Q: The target is a CENP-V/GFA domain-containing protein from Pseudomonadota, possibly a single domain of it: MRKKLTFKGSCHCQAIRFEIDSDFPELTTCDCSLCVRKNALMVKVHESSMRITSGQDCLGTYQFHSHTAEHYFCKVCGIYPFHRKRVTPDYFGVNVFCLEDFDSAGIPVRATVGAGMK

The starting binder is a nanobody, numbered sequentially along its chain: EVQLVESGGGLVQPGGSLRLSCAASGRADYTKSLGWYRQAPGKGRELVAGINVETGSTGYADSVKGRFTISRDNAKNTLYLQMNSLRPEDTAVYYCAFNTLTPIPSYYPFKTYWGQGTLVTVSS

Predicted complex (target, then binder):
Amino acid sequence: MRKKLTFKGSCHCQAIRFEIDSDFPELTTCDCSLCVRKNALMVKVHESSMRITSGQDCLGTYQFHSHTAEHYFCKVCGIYPFHRKRVTPDYFGVNVFCLEDFDSAGIPVRATVGAGMK
Amino acid sequence: EVQLVESGGGLVQPGGSLRLSCAASGRADYTKSLGWYRQAPGKGRELVAGINVETGSTGYADSVKGRFTISRDNAKNTLYLQMNSLRPEDTAVYYCAFNTLTPIPSYYPFKTYWGQGTLVTVSS
């Protein structure tokens, strides 16, 4: 079995800092109207494998449609680090571009690809 | 910690109605959203209806719009699902979920609490 490693993440202004544990089995994009505008590459993370280490009071929340997905953003710089998933609310989609020292090369990407990175 | 107990399930004829309840005990004050989910035998769990706690806005799966109504009694920390015009395809175990974000800054601030489920059977 692959072991999860801990990765540190943040928004652009560093007001929000967080951690995730993941072995990065795949990355996803989503075709919903919000996710297309966010242009994010996400990893699915269980709630027990993520933590906010500072700046929780700087998180803003946006909810639409079914009102169970919780889309978080930094109230200072606008960067979105993660969202609670709608159908599986104990899971989060985490924006891997917020992770420090993370390289997505070689990880399978499911759905619409960016800059030729399939 | 939050404990959830669903009730109100049972056997009902097509076209009938049931009202499900989900009573929450413990520390429910950090709840961001509430939802009803269902799982039919051999199928994955699906979202039925949800409420945003801050705004009170509700949302429904297309398969239940116009027939099901989600509501909440803030004073009793109880979530309801009124199910009208029931169909055999509504047969499932129904679960409530409370999605929380605690103010404790480090470990496990996000938590979804699930009930044990209540069975709804709609038989012709």
């Amino acid at each position: 079995m692959r072991k999860k490693l801990t990765f540190k993440g943040s928004c652009h202004c560093q007001a929000i800092r967080f951690e995730i544990d993941s072995d990065f089995p795949e990355l996803t994009t989503c075709d919903c109207s919000l996710c297309v505008r966010k242009n994010a590459l996400m990893v699915k993370v269980h709630e027990s494998s993520m933590r906010i280490t500072s700046g929780q009071d700087c998180l803003g929340t946006y909810q639409f449609h079914s009102h169970t997905a919780e889309h978080y953003f930094c109230k200072v710089c606008g960067i979105y680090p993660f969202h609670r998933k709608r159908v599986t609310p104990d899971y989060f989609g985490v924006n891997v571009f917020c992770l420090e020292d993370f390289d997505s090369a070689g990880i399978p990407v499911r759905a619409t690809v960016g800059a030729g990175m399939k | 910690e939050v404990q959830l107990v669903e009730s109100g399930g049972g056997l009902v004829q097509p076209g009938g109605s049931l009202r499900l309840s989900c009573a929450a005990s413990g520390r429910a004050d950090y709840t961001k959203s509430l939802g009803w989910y269902r799982q039919a035998p051999g199928k994955g769990r699906e979202l039925v209806a949800g409420i945003n706690v801050e705004t009170g806005s509700t949302g429904y799966a297309d398969s239940v719009k116009g027939r099901f109504t989600i509501s909440r009694d803030n004073a009793k920390n109880t979530l309801y699902l009124q199910m009208n015009s029931l169909r055999p395809e509504d047969t499932a175990v129904y679960y409530c979920a409370f999605n929380t974000l605690t103010p404790i800054p480090s470990y496990y601030p996000f938590k979804t609490y699930w009930g044990q489920g209540t069975l709804v059977t709609v038989s012709s």

Where do they meet?

A: The site spans target strands bearing M50, R51, I52, Y72, F82, R84 and F92, the helical Q56, and loops around E47, S66 and P89. The binder's CDR3 supplies most contacts, helped by CDR1, CDR2 and the framework. All structures here are models, and every verdict on binding is a prediction drawn from them, not a measurement. Each variant is compared with the baseline, the best design so far.

Q: What does T100L do in the binder's CDR3?

A: It is predicted to impair binding severely. T100 hydrogen-bonds to target R84 through its backbone, which leucine could also do, so that contact does not explain the loss. The variant cannot be placed reliably; perhaps threonine helps shape the loop.

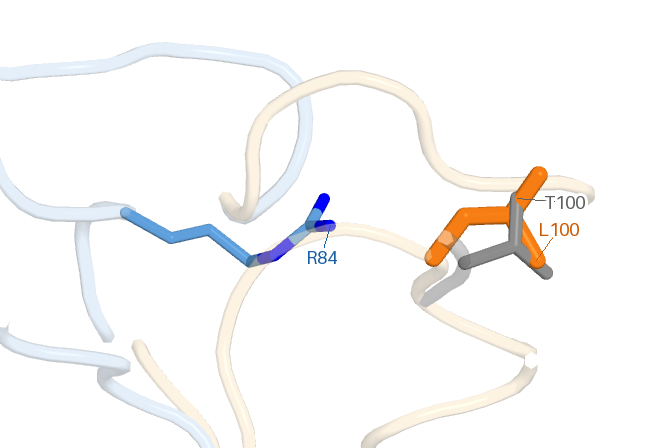
T100L near target R84, laid onto the earlier pose, with the old side chain gray, the new one orange and the target blue. The close-ups each come from a single predicted structure, whose polar contacts are dashed; the description keeps to bonds found in a majority of the models.

Q: And T58G in CDR2 with T112I in CDR3?

A: That variant ranks far lower, with no dependable pose. Binder T58 only grazes the target, but T112 hydrogen-bonds to target E47, R84 and the P89 backbone. Isoleucine lacks threonine's hydroxyl, a plausible cause, though the edits are not separated.

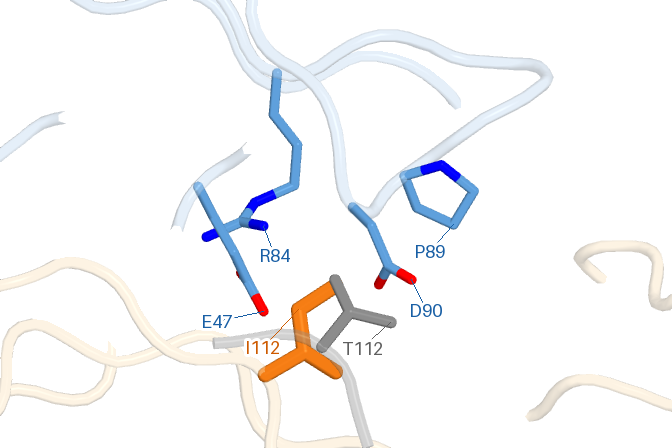
T112I among target E47, R84, P89 and D90.

Q: What about L101F and Y108F, both in CDR3?

A: They are predicted to improve binding and become the baseline. Binder L101 lies against target Q56 and Y72; F101 also reaches I52 and L59, suggesting that a larger ring fills this greasy patch better. F108 keeps the tyrosine's contact with target S48. CDR2 also gains backbone hydrogen bonds to target S66, so the credit is hard to assign.

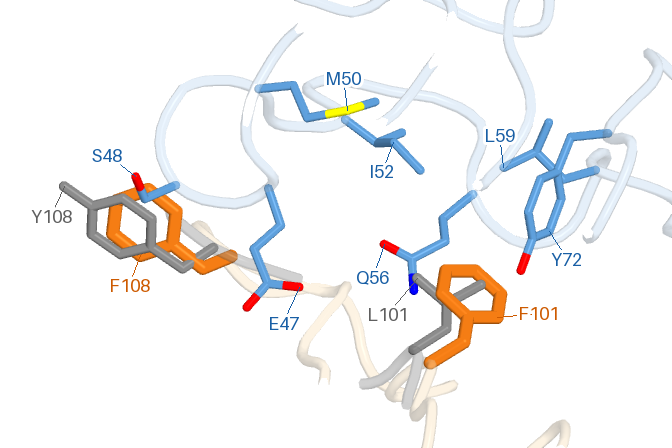
L101F and Y108F with target S48, I52, Q56, L59 and Y72.

Q: Suppose CDR3 takes F101G and Y107S.

A: Expected affinity falls sharply, and the model finds no convincing placement. Glycine removes the ring covering target I52, L59 and Y72, while serine is probably too short to replace the tyrosine's packing and hydrogen bond with target R51. Either loss could matter.

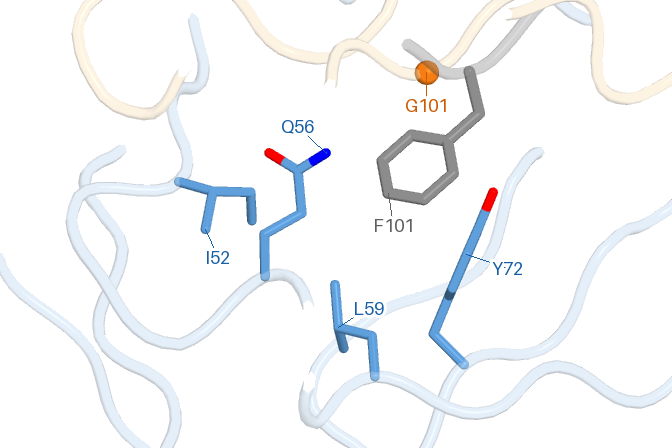
F101G beside target I52, Q56, L59 and Y72.

Q: How do N52L and G59N fare in CDR2?

A: They rank lower. Binder L52 touches target Q63, S66 and T68 but cannot make the asparagine's hydrogen bond to Q63, while N59 still bonds to the S66 backbone. This polar loop may favor a hydrogen-bonding partner over extra hydrocarbon.

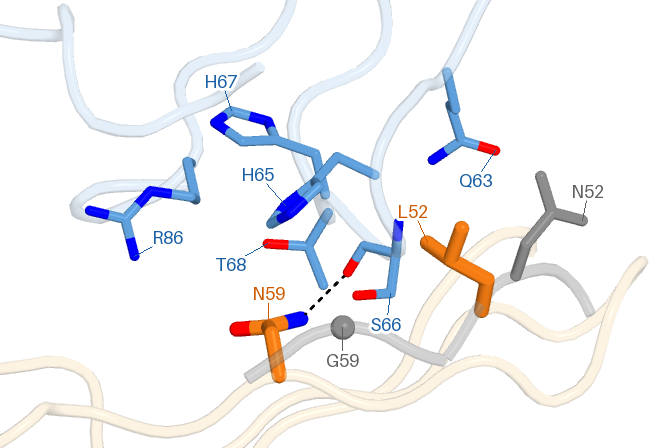
N52L and G59N along target Q63, S66 and T68.

Q: What follows from N99S with K111P in CDR3?

A: The pair is expected to reduce affinity greatly, leaving no trustworthy pose. Binder N99 rests against target R84 and P89, and K111 forms a salt bridge with target E47. Serine shortens the first side chain; proline removes the charge and constrains the backbone, possibly disturbing neighboring F110 and T112.

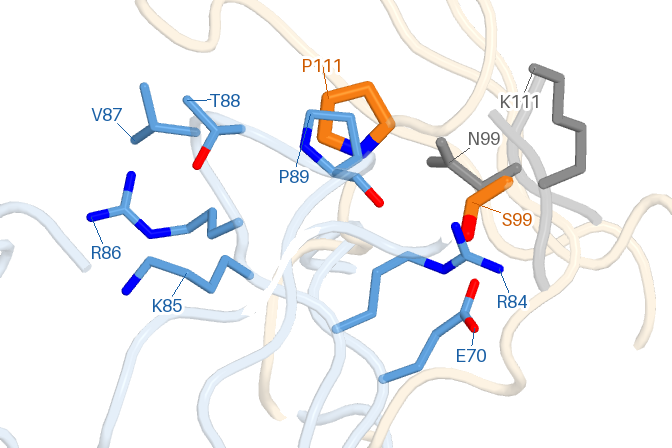
N99S and K111P laid onto the earlier pose, near target R84 and P89.

Q: And S106L with Y107Q in the same loop?

A: These are predicted to impair binding. Binder L106, like the serine, hardly meets the target. Q107 only brushes target R51, where tyrosine offers both a hydrogen bond and a broad contact. That lost grip is a likely contributor.

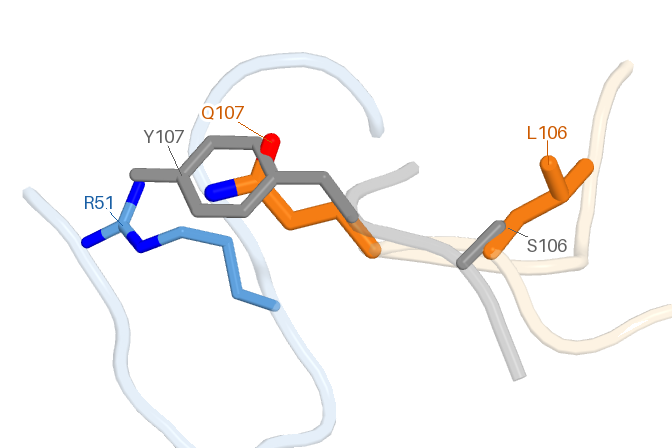
Y107Q and S106L near target R51.

Q: What happens with I51R in CDR2 and P105G in CDR3?

A: The variant ranks much lower and has no reliable pose. Both original binder residues make only glancing contact, so the interface offers little explanation. Position 51 usually points into a nanobody's core, where arginine could be disruptive.

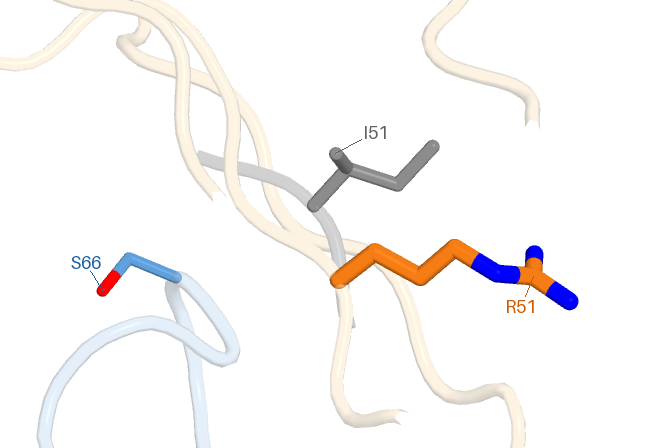
I51R near target S66.

Q: How about S33A in CDR1 with P105Q in CDR3?

A: They are expected to reduce affinity. Alanine loses the serine's hydrogen bond to target E70, and CDR2's backbone bonds to target S66 disappear. Binder Q105 gains a bond to the target I52 backbone, apparently without making up the difference.

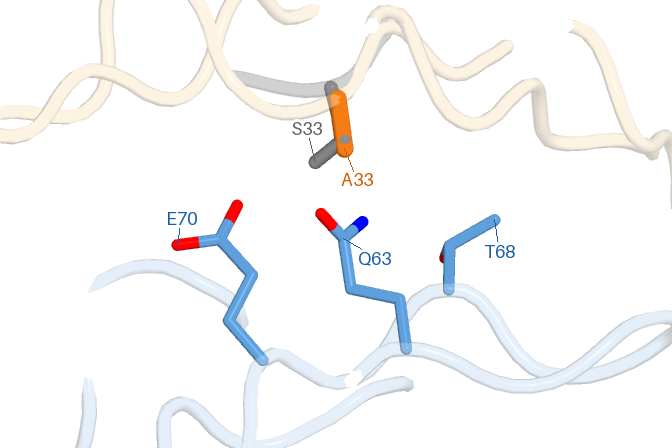
S33A facing target Q63, T68 and E70.

Q: What do Y107E and P109R do in CDR3?

A: Together they are predicted to improve binding, and both carry forward. Both new side chains lie against target R51. Glutamate suits its positive charge, though no salt bridge appears, whereas arginine brings a like charge close. Binder F108 now makes a backbone-to-backbone hydrogen bond with target I52 and contacts Q56. Replacing proline may let the loop settle along that strand.

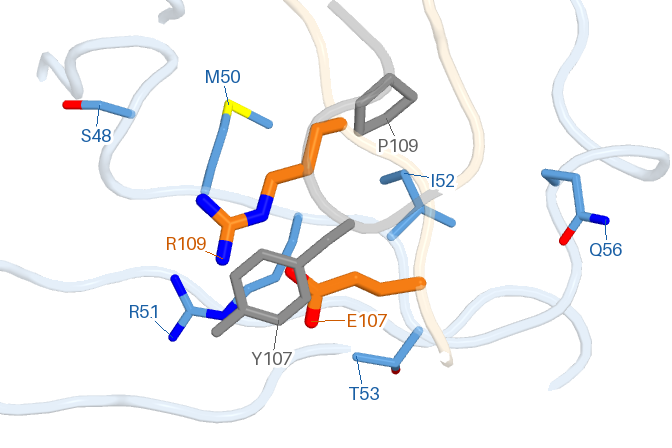
P109R and Y107E near target R51, I52 and Q56.

Q: And F108W alone?

A: It ranks higher and joins the baseline. Binder W108 keeps the backbone bond to target I52 and the contact with Q56. The partners are unchanged, so better coverage by the larger ring is only an inference, but the gain belongs to this edit.

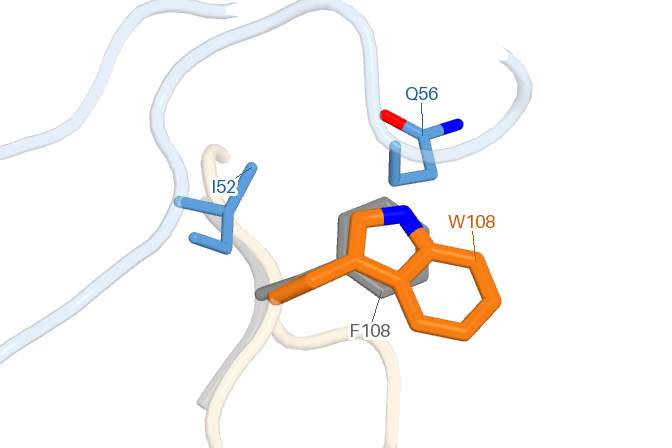
F108W beside target I52 and Q56.

Q: What does S33P do in CDR1?

A: It is predicted to impair binding. Proline loses the hydrogen bond to target E70 and makes no lasting contact. Binder K32 picks up a salt bridge to E70, but K111 loses its own to target E47. As with alanine, the missing hydroxyl may matter.

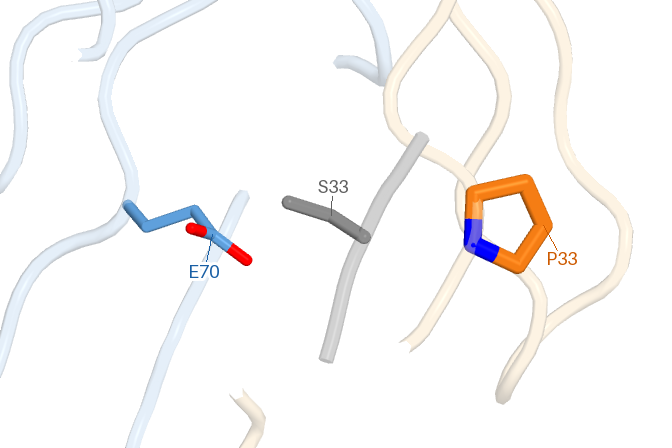
S33P near target E70.

Q: What about W108Q with F110W in CDR3?

A: Predicted affinity drops steeply. Binder Q108 keeps the backbone bond but loses contact with target Q56. W110 retains the phenylalanine's pocket of target M50, I52, Y72, F82 and F92, adding L59 and a hydrogen bond to Y72. However, the binder's E107 contact and K111 salt bridge vanish. Crowding at 110 or the lost ring at 108 could be responsible.

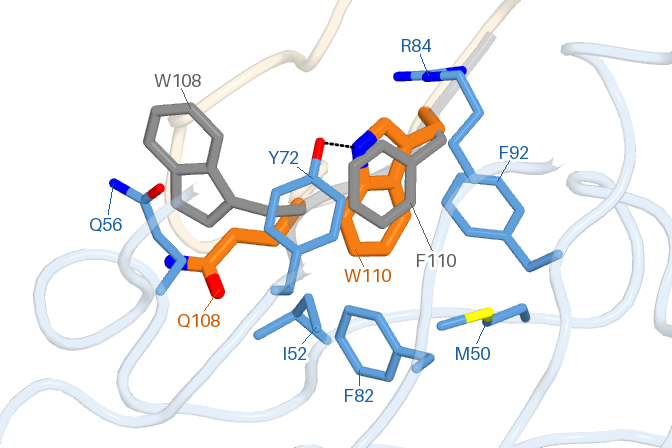
F110W and W108Q with target M50, I52, Q56, Y72, F82 and F92.

Q: How does K32L in CDR1 fare with P105G in CDR3?

A: The pair is expected to enhance affinity and becomes the baseline. Neither old residue has a steady target contact; binder L32 just skims target Y72 and R84, and G105 stays clear. The contacts do not explain the gain. With glycine tolerated here, I51R looks the likelier cause of the earlier drop, although the baseline differs.

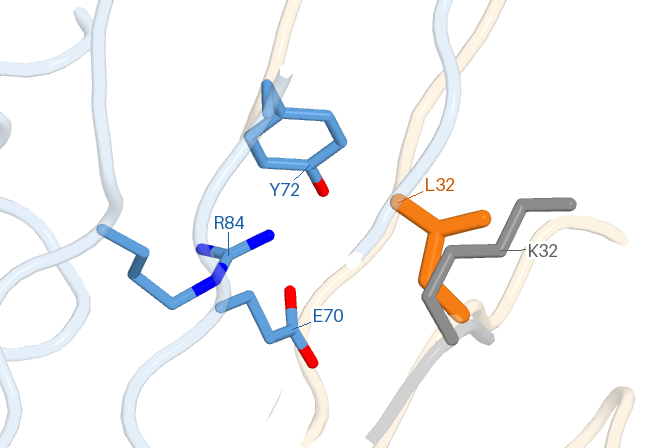
K32L near target E70, Y72 and R84.

Q: And S33D in CDR1 with G59K in CDR2?

A: This variant ranks lower. Binder D33 replaces a hydrogen bond to target E70 with a nearby negative charge, which should repel it. K59 gains contact with target S66, but the binder's K111 salt bridge is lost.

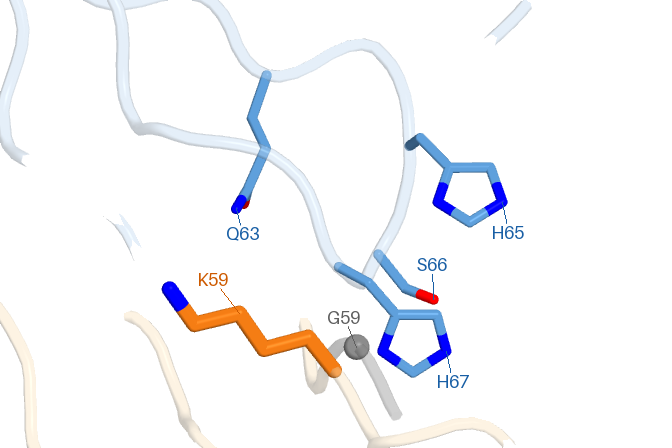
G59K beside target Q63, H65, S66 and H67.

Q: What does R109S do in CDR3?

A: Predicted binding is essentially unchanged, so the baseline keeps arginine. Serine gives up both close contact with target R51 and the like-charge pairing, effects that may cancel. The arginine side chain itself therefore seems unnecessary for the earlier gain.

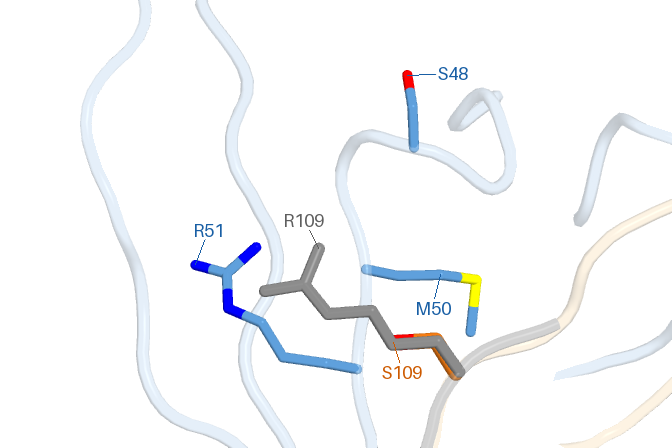
R109S near target S48, M50 and R51.

Q: How about L32F in CDR1 with E107D in CDR3?

A: They are expected to reduce affinity. Binder F32 gains contact with target T61 and Y72. D107 still meets target R51 and no longer lies close to the like-charged target E19. These changes look favorable, so the contacts leave the result unexplained.

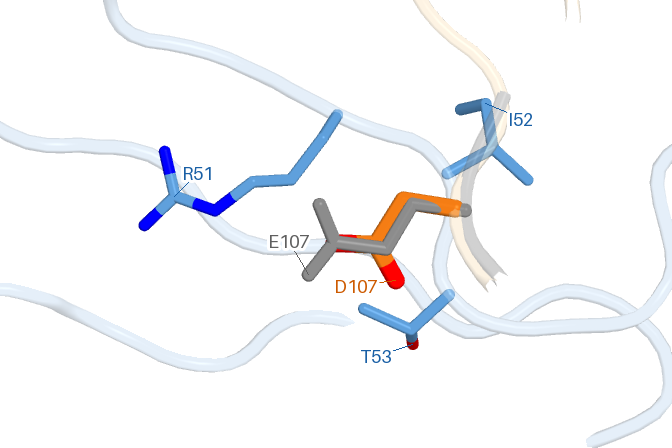
E107D near target R51, I52 and T53.

Q: And N52K in CDR2 with F110S in CDR3?

A: The variant ranks lower. Binder K52 trades a hydrogen bond with target Q63 for one with T61. S110 bonds to target E47 and R84 but abandons most of the hydrophobic pocket, and binder K111 loses its salt bridge. The new polar contacts seem a poor exchange for a buried ring.

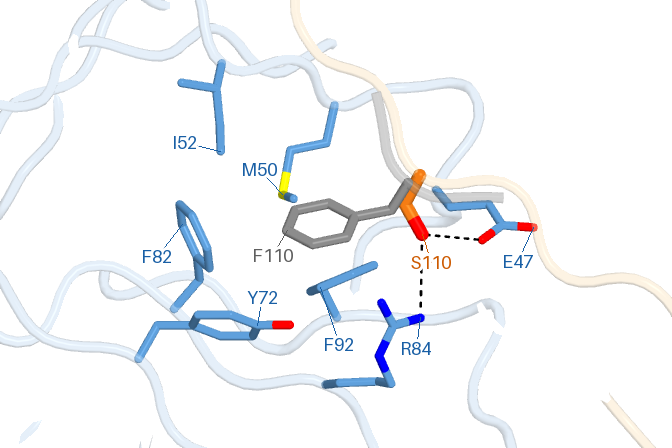
F110S among target E47, M50, I52, Y72, F82, R84 and F92.

Q: Which design is best overall?

A: The one carrying K32L, L101F, P105G, Y107E, Y108W and P109R ranks far higher than the start, with a confidently modeled interface: EVQLVESGGGLVQPGGSLRLSCAASGRADYTLSLGWYRQAPGKGRELVAGINVETGSTGYADSVKGRFTISRDNAKNTLYLQMNSLRPEDTAVYYCAFNTFTPIGSEWRFKTYWGQGTLVTVSS

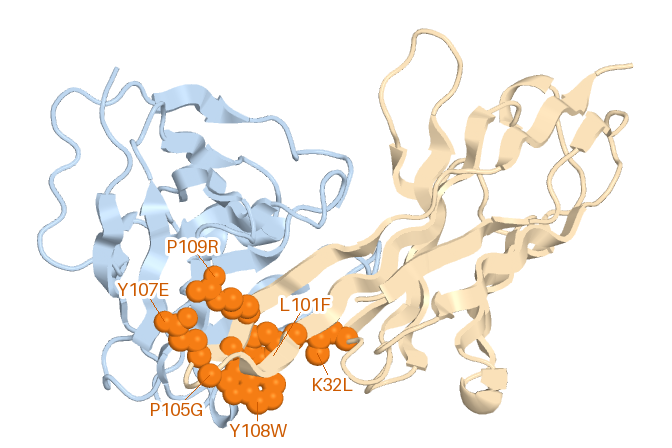
The final complex, target pale blue and binder pale orange, with side chains that differ from the start as orange spheres.

Q: What does this target want from a binder?

A: The predictions favor an aromatic CDR3: F110 in the pocket of target M50, I52, Y72, F82 and F92, F101 over target I52 and L59, and W108 against target Q56, its backbone paired with I52. Around these, they favor polar partners: binder S33 for target E70, N52 for target Q63, and K111 and T112 for target E47. Binder E107 sits against target R51, while 109 accepts arginine or serine. Framework Y37, L47 and W114 meet the target loop from R86 to P89.

The predictions argue against leucine at binder 100 and proline at 33. Less certainly, since the edits come in pairs, they disfavor a negative charge facing target E70, arginine at binder 51, removing the rings at 101, 108 or 110, enlarging 110, and giving up the charge at 111 or the hydroxyl at 112.